Minibinder variants against a methyltransferase family DNA-binding domain

The target was the DNA-binding domain of a methylated-DNA-[protein]-cysteine S-methyltransferase family protein from Actinomycetes.

Target sequence: MDEELLVERVLRAVECIPPGSVATYGDIAALVGAGPRRVGRIMSVAGAAVPWWRVVDARGTLGPWRRALEHWADEGIALNGRGDGCALAAHRVDPGALRAAYDGAVADLPAD

Starting minibinder, 71 residues: MSEEIYRKLELVKEALKNGDKEKFLKYREQLRKLMYQIPFNLSPEQKEEKRKVRQEMIEVFAKFPEEFNYQ

Predicted structure:
């Protein structure tokens, strides 16, 4: 897949996460057909333009978690027990709903 | 795209040009909030317009000193 196309697919996938919900890097990776590490690299470069605090690792956290704290509070996303991430299990977006929204959001893009 | 999104993008660019870190951070968050409010039922033309705005945001944010990066 063309790198520019993959970046666009990742950003649109993130935009599909509703406020108050989060997805893992693996969740996004499964949608776009890439590895979670590659999704993470795309987020580090281009994630500033989307609601990046809604994409977390399996522990519910991410590199700039301190900057995410205010965003999580604004959206009613509870913290994990350590205070350095969100309560992933309580706030994880429904995978079927995310897939449906994603498929609609990328319908105009070239098929893979 | 709403006129307010384009105005905020210009304000972000102006703050960057002037080295005004406080205004840059303020307008950046306001711009993000406006972008999140865009509905999902966009035409292909509107989706392409949004992509172009996102691309400008990425380029502008990357030009700022390292203390404004999310890494």
């Amino acid at each position: 897949m063309d790198e520019e196309l993959l970046v666009e697919r990742v950003l649109r996938a993130v935009e599909c996460i509703p406020p108050g919900s989060v997805a893992t890097y693996g969740d996004i990776a499964a949608l776009v057909g890439a590895g979670p590490r590659r999704v993470g690299r795309i987020m580090s470069v281009a994630g500033a333009a989307v609601p990046w605090w809604r994409v977390v690792d399996a522990r519910g956290t991410l590199g700039p978690w301190r900057r995410a704290l205010e965003h999580w509070a604004d959206e009613g996303i509870a913290l994990n027990g350590r205070g350095d991430g969100c309560a992933l299990a309580a706030h994880r977006v429904d995978p079927g709903a995310l897939r449906a929204a994603y498929d609609g959001a990328v319908a105009d893009l070239p098929a893979d | 795209m709403s006129e307010e999104i384009y105005r905020k993008l210009e304000l972000v660019k102006e703050a960057l040009k002037n080295g005004d870190k406080e205004k840059f951070l303020k307008y950046r968050e306001q711009l993000r909030k406006l972008m999140y409010q865009i509905p999902f039922n966009l035409s292909p033309e509107q989706k392409e317009e949004k992509r172009k705005v996102r691309q400008e945001m990425i380029e502008v944010f990357a030009k700022f000193p390292e203390e404004f990066n999310y890494q």

All structures and effects described here were computed predictions, and none was confirmed by experiment.

The first variant changed the binder's phenylalanine 40 to tyrosine and was predicted to leave binding about the same. Phe40 sat in a loop and rested against the target's Glu15 and Cys16. Tyrosine kept that packing and added hydrogen bonds to the backbone of both residues, but the binder's Tyr36 lost its hydrogen bond to the backbone of target Val50. Gain and loss may have cancelled, and the starting design remained the best design so far.

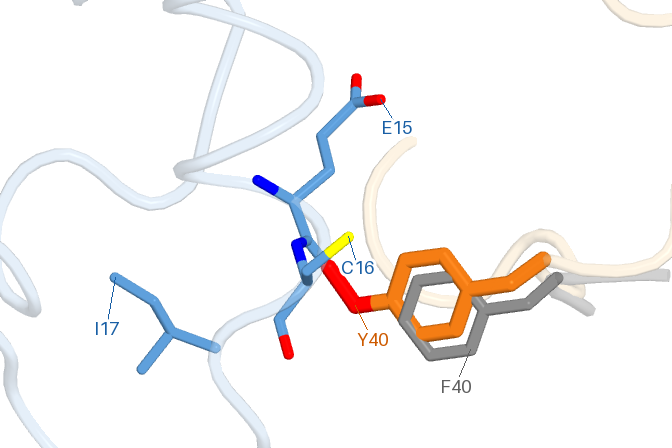
Binder phenylalanine 40 (gray) to tyrosine (orange), with target Glu15, Cys16 and Ile17 in blue. Throughout, dashed lines are the polar contacts of just the one model drawn; the text goes by what most predictions agree on, which may be fewer bonds.

Swapping glutamate 29 to serine, in the binder's second helix, was predicted to weaken binding. Glu29 had only grazed the target's His71, and the serine variant could not be placed on the target with confidence. So faint a contact did not explain the loss. Glutamate stayed.

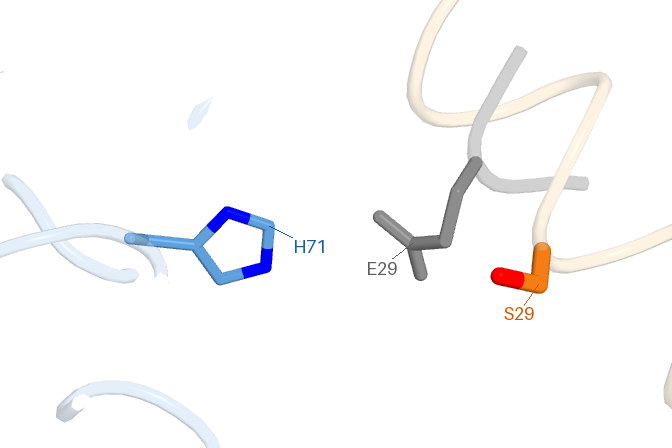
Binder glutamate 29 to serine, beside target His71.

A change of phenylalanine 40 to leucine was predicted to strengthen binding. Where the aromatic ring had touched both Glu15 and Cys16 of the target, leucine lay against Cys16 alone. No new contact accounted for the gain, though a smaller, branched nonpolar side chain may have fitted this spot more comfortably than either ring. The Leu40 variant became the best design so far.

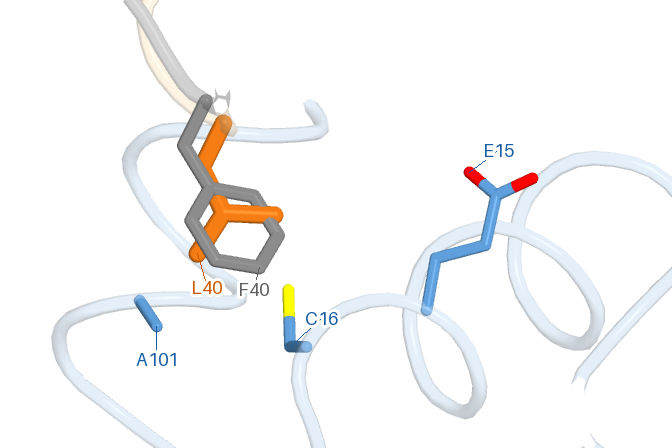
Binder phenylalanine 40 to leucine, with target Glu15, Cys16 and Ala101.

On that background, arginine 28 to phenylalanine was predicted to boost binding greatly. Arg28, in the binder's second helix, had held its positive charge close to the target's Arg67. Phenylalanine instead packed against target Ala48. Elsewhere, the binder's Arg32 gained contact with target Val50, while its Tyr70 drew away from target Tyr25 and Met43. The benefit probably came from trading charge repulsion for a nonpolar contact. Phe28 was carried forward with Leu40 in the best design so far.

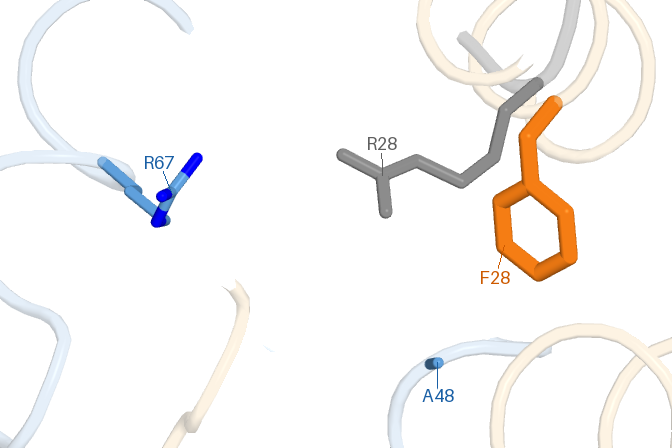
Binder arginine 28 to phenylalanine, with target Ala48 and Arg67.

In the binder's third helix, lysine 47 to arginine was predicted to diminish binding. Lys47 had formed a salt bridge with the target's Asp108, hydrogen bonded to the backbone of Gly104 and Ala105, and lain against Ala105 and the like-charged Arg12. Arginine preserved most of this but lost the bond to Gly104, and the binder's Pro44 came off target Asp108. The charge was unchanged, so the broader tip of arginine may simply have fitted less well. Lysine was kept.

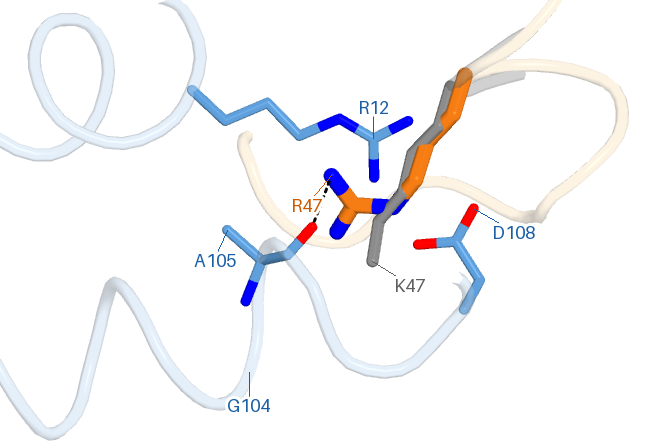
Binder lysine 47 to arginine, among target Arg12, Gly104, Ala105 and Asp108.

Changing the binder's glutamate 67 to tryptophan made little difference to predicted binding. Neither side chain held a consistent contact with the target from this part of the third helix, which probably explained why so large a change in size and charge was tolerated. The swap was not carried forward.

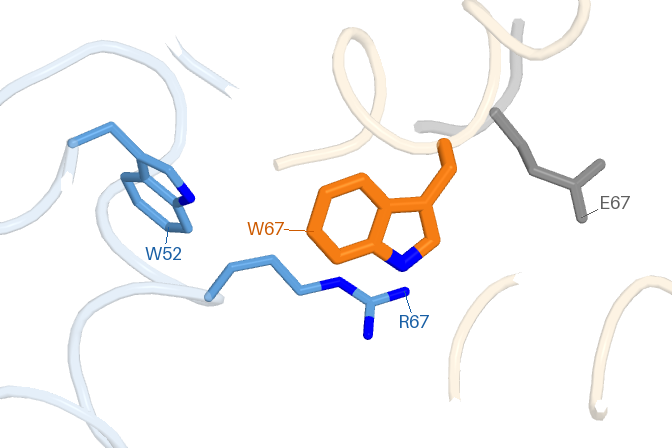
Binder glutamate 67 to tryptophan, with target Trp52 and Arg67.

The swap of lysine 47 to leucine was predicted to destabilize the complex severely. Leucine touched the target's Asp108, but its hydrocarbon side chain could form neither the salt bridge nor the hydrogen bonds to the backbone of Gly104 and Ala105. The binder's Pro44 also lost its contact with target Asp108. Together with the arginine variant, this suggested that the site depended on both the charge and the shape of lysine, which stayed in place.

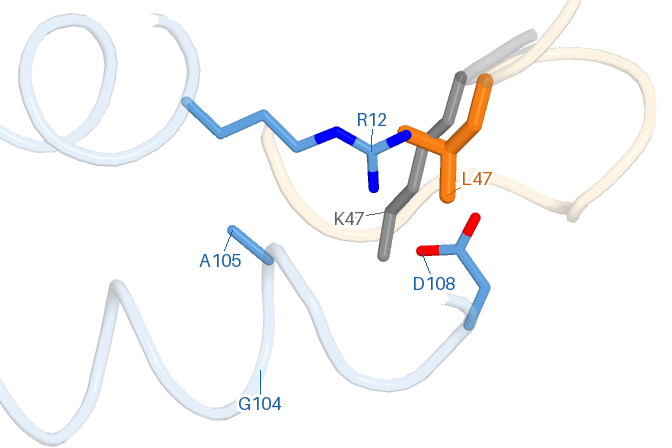
Binder lysine 47 to leucine, among target Arg12, Gly104, Ala105 and Asp108.

A variant taking isoleucine 58 to methionine, also in the binder's third helix, was predicted to weaken binding. Ile58 had sat against the target's Ala46, and the longer methionine reached Leu11 as well. The contacts alone did not explain the decline, although a flexible chain may have been a poorer match here than a compact, branched one. Isoleucine was retained.

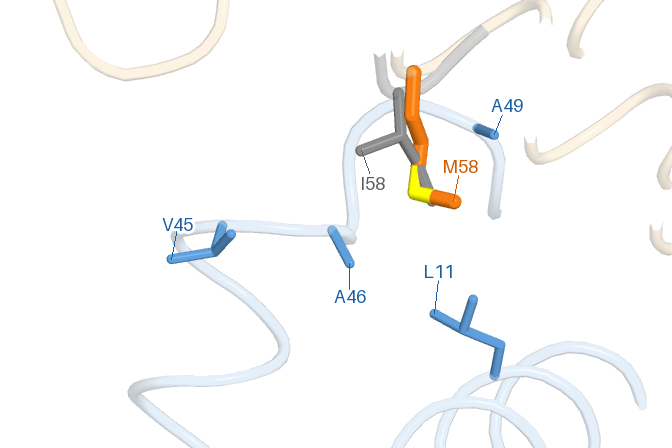
Binder isoleucine 58 to methionine, near target Leu11, Val45, Ala46 and Ala49.

Near the end of the binder, tyrosine 70 to phenylalanine was predicted to leave the stability of the complex essentially unchanged. Tyr70, a loop residue, had leaned on the target's Trp52 and Pro64, whereas phenylalanine found no lasting contact. That packing seemed to contribute little, and the best design so far stood.

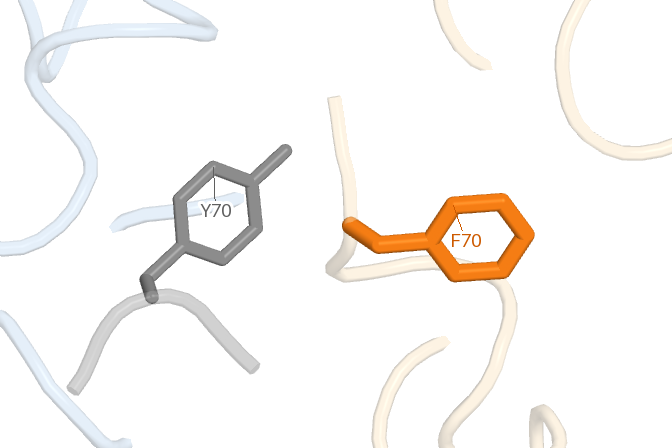
Binder tyrosine 70 to phenylalanine, with the old binder laid onto the new pose and no target residue near enough to draw.

Turning the binder's leucine 40 to lysine was predicted to diminish binding sharply. Leucine had packed against the target's Cys16, while lysine only brushed Glu15 and Cys16. The binder's Arg32 and Tyr36 picked up contacts with target Ala49 and Glu15, respectively, but its Lys47 no longer lay against target Arg12 and Ala105. Despite the nearby glutamate, Lys40 formed no salt bridge, and the position appeared to need nonpolar packing. Leucine remained.

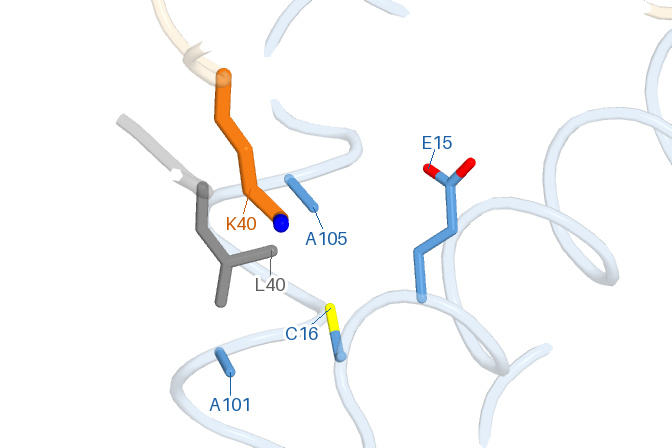
Binder leucine 40 to lysine, with target Glu15, Cys16, Ala101 and Ala105.

Arginine 54 to leucine, in the binder's third helix, was predicted to weaken binding greatly. Arg54 had made salt bridges with the target's Glu8 and Glu15 and packed against Leu11 and Ala49, all while close to the positive Arg12. The leucine variant had no reliable modelled position on the target, so its contacts could not be read. Losing the salt bridges was a likely cause, and the swap was dropped.

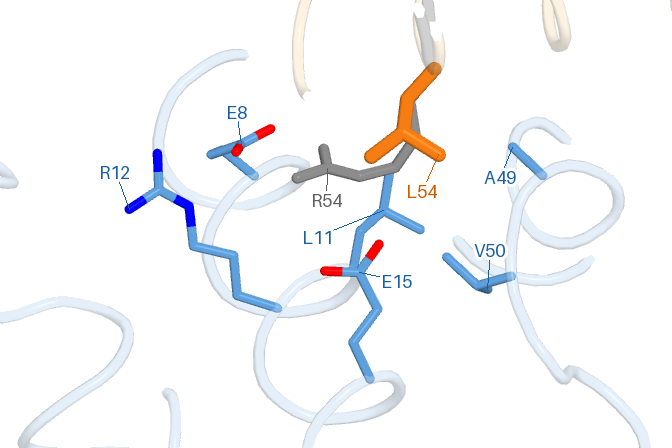
Binder arginine 54 to leucine, laid onto the earlier design's pose, with target Glu8, Leu11, Arg12, Glu15 and Ala49.

Predicted binding held roughly steady on changing the binder's tyrosine 70 to histidine. The smaller ring still touched the target's Pro64 but gave up Trp52. As with phenylalanine, shedding contact here seemed to cost little. Tyrosine was kept.

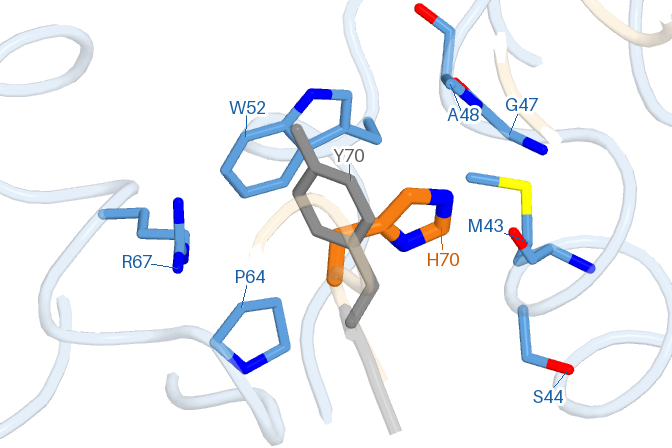
Binder tyrosine 70 to histidine, with target residues including Trp52, Pro64 and Arg67.

Swapping the binder's arginine 54 to isoleucine was predicted to destabilize the complex by a wide margin. As with leucine, the binder's placement was too uncertain to interpret. Neither nonpolar side chain could supply arginine's salt bridges, which suggested that the target's Glu8 and Glu15 called for a long, positively charged partner. Arg54 stayed in the binder.

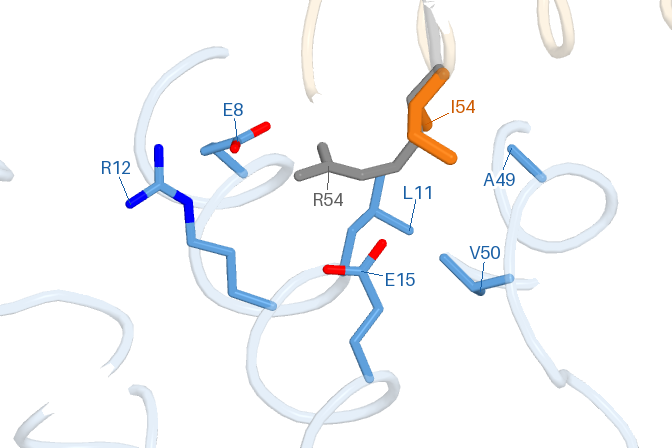
Binder arginine 54 to isoleucine, laid onto the earlier design's pose, with target Glu8, Leu11, Arg12, Glu15 and Ala49.

In the binder's second helix, arginine 32 to isoleucine was predicted to diminish binding greatly. Arg32 had hydrogen bonded to the backbone of target Ala48 and lain against Val50 and Trp53, of which isoleucine kept only Trp53. The binder's Glu29, Lys33 and Phe68 gained contacts with target His71, Asp74 and Ala48, respectively, while its Pro44 and Lys47 lost packing against target Asp108 and Ala105. The gains apparently could not replace arginine's reach and hydrogen bond, and the swap was set aside.

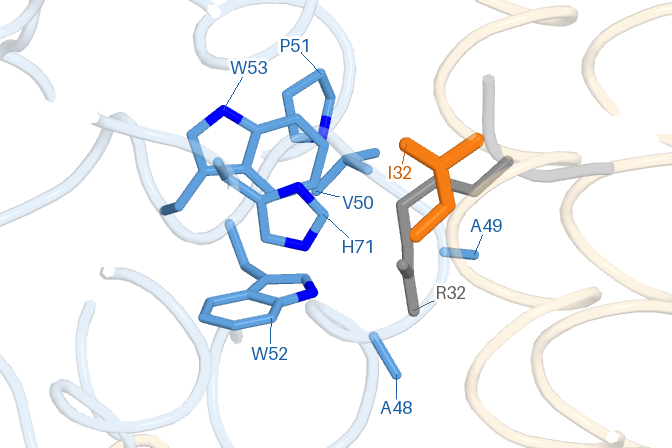
Binder arginine 32 to isoleucine, with target residues including Ala48, Val50, Trp53 and His71.

Changing the binder's isoleucine 58 to tryptophan was predicted to weaken binding. The large ring kept the contact with target Ala46 and added Val7 and Leu11. However, the binder's Lys47 lost its bond to target Gly104 and its packing against Ala105, settling against target Asp108 as the binder's Pro44 left it. Extra bulk may have nudged the third helix out of place. Isoleucine stayed.

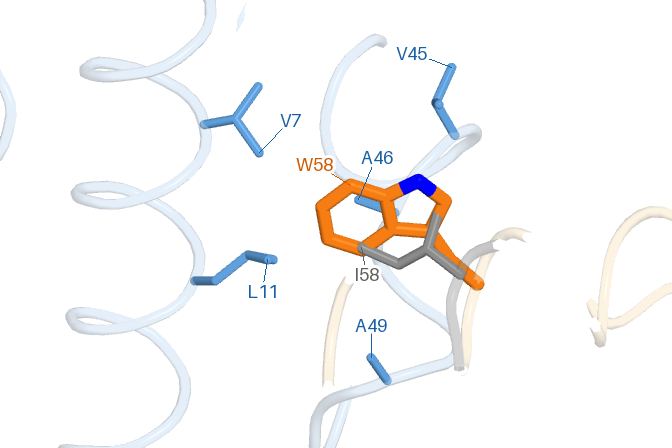
Binder isoleucine 58 to tryptophan, near target Val7, Leu11, Val45, Ala46 and Ala49.

Arginine 51 to tryptophan, in the same binder helix, was predicted to destabilize the complex severely. Arg51 had rested against the target's Glu8, and tryptophan reached Leu5 and Leu109 too. The binder's Arg32 and Lys47 gained packing against target Ala49 and Asp108, but its Leu40, Pro44 and Lys47 came away from target Cys16, Asp108 and Arg12, respectively. Making room for the ring probably disturbed more valuable contacts, and arginine was retained.

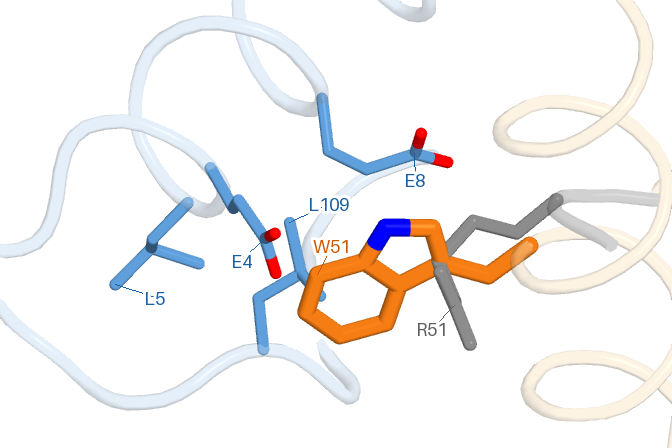
Binder arginine 51 to tryptophan, with target Glu4, Leu5, Glu8 and Leu109.

A swap of methionine 57 to tryptophan, also in the binder's third helix, was predicted to weaken binding sharply. Both side chains touched the target's Ala49. Yet the binder's Arg32 lost its hold on target Ala48, Val50 and Trp53, while its Tyr36 bonded to the backbone of target Ala48 and Val50 and met Ala49. The bulky ring may have done its harm indirectly, by displacing that arginine. Methionine remained.

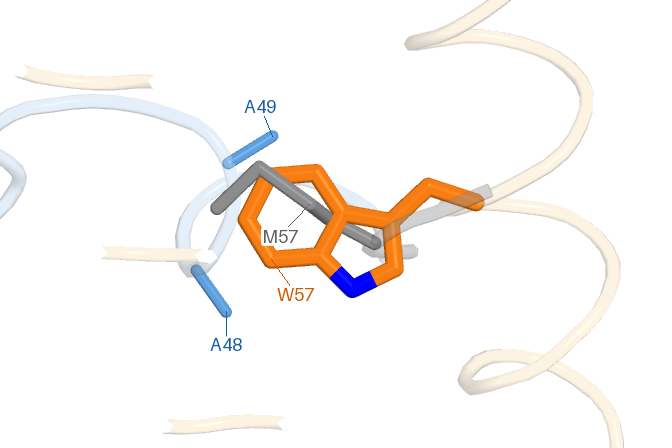
Binder methionine 57 to tryptophan, beside target Ala48 and Ala49.

Further along that binder helix, proline 65 to lysine was predicted to stabilize the complex. Proline had made no consistent contact, whereas lysine hydrogen bonded to the backbone of the target's Ser44. The backbone of the binder's Gln71 also gained a hydrogen bond to target Arg67. These bonds plausibly secured the end of the binder, and Lys65 joined Phe28 and Leu40 in the best design so far.

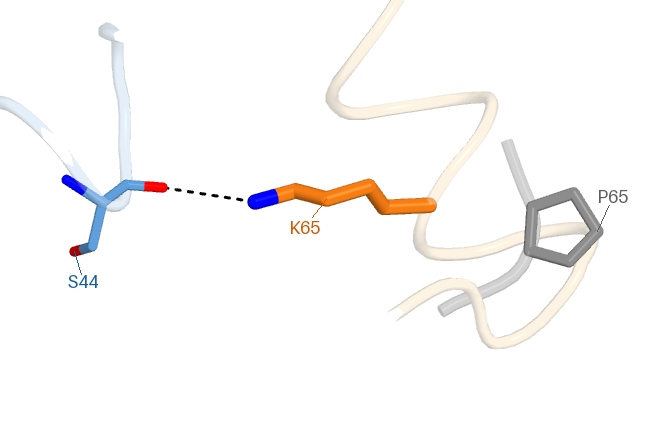
Binder proline 65 to lysine, beside target Ser44.

Taking the binder's arginine 51 to lysine was predicted to leave binding much as it was. Lysine kept the packing against target Glu8 and added a salt bridge with Glu4. Salt bridges often yield little when water competes for the charges, which may have applied here. The swap was not kept.

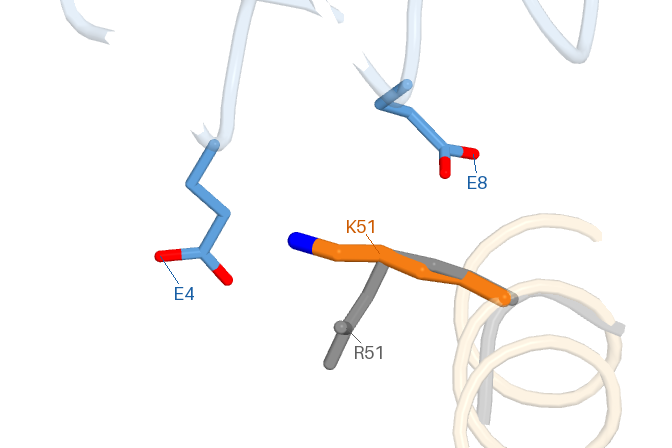
Binder arginine 51 to lysine, with target Glu4 and Glu8.

The best design overall combined arginine 28 to phenylalanine, phenylalanine 40 to leucine and proline 65 to lysine. Together these were predicted to strengthen binding greatly over the start, with a confidently modelled interface.

Final sequence: MSEEIYRKLELVKEALKNGDKEKFLKYFEQLRKLMYQIPLNLSPEQKEEKRKVRQEMIEVFAKFKEEFNYQ

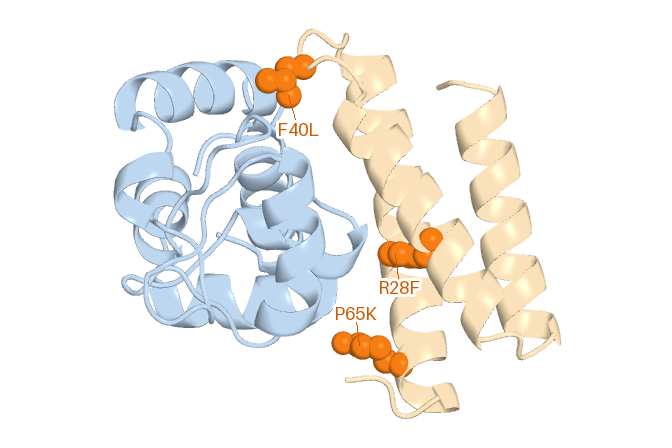
The whole final complex, with the target pale blue, the binder pale orange and binder Phe28, Leu40 and Lys65 as orange spheres.

The predictions favored a binder anchored by three positive side chains: Arg54 bridging target Glu8 and Glu15, Lys47 meeting target Asp108 and the backbone of Gly104 and Ala105, and Arg32 bonding to the backbone of target Ala48. They also favored nonpolar packing from Phe28 against target Ala48 and from Leu40 against target Cys16, a compact Ile58 against target Ala46, and Lys65 as a hydrogen bond donor to target Ser44. Binder positions 67 and 70 tolerated the swaps tried, and 51 accepted arginine or lysine. The predictions disfavored nonpolar replacements for the three anchors, arginine at 47, positive charge at 28 or 40, serine at 29, methionine at 58, and tryptophan at 51, 57 or 58, where added bulk came with lost contacts elsewhere.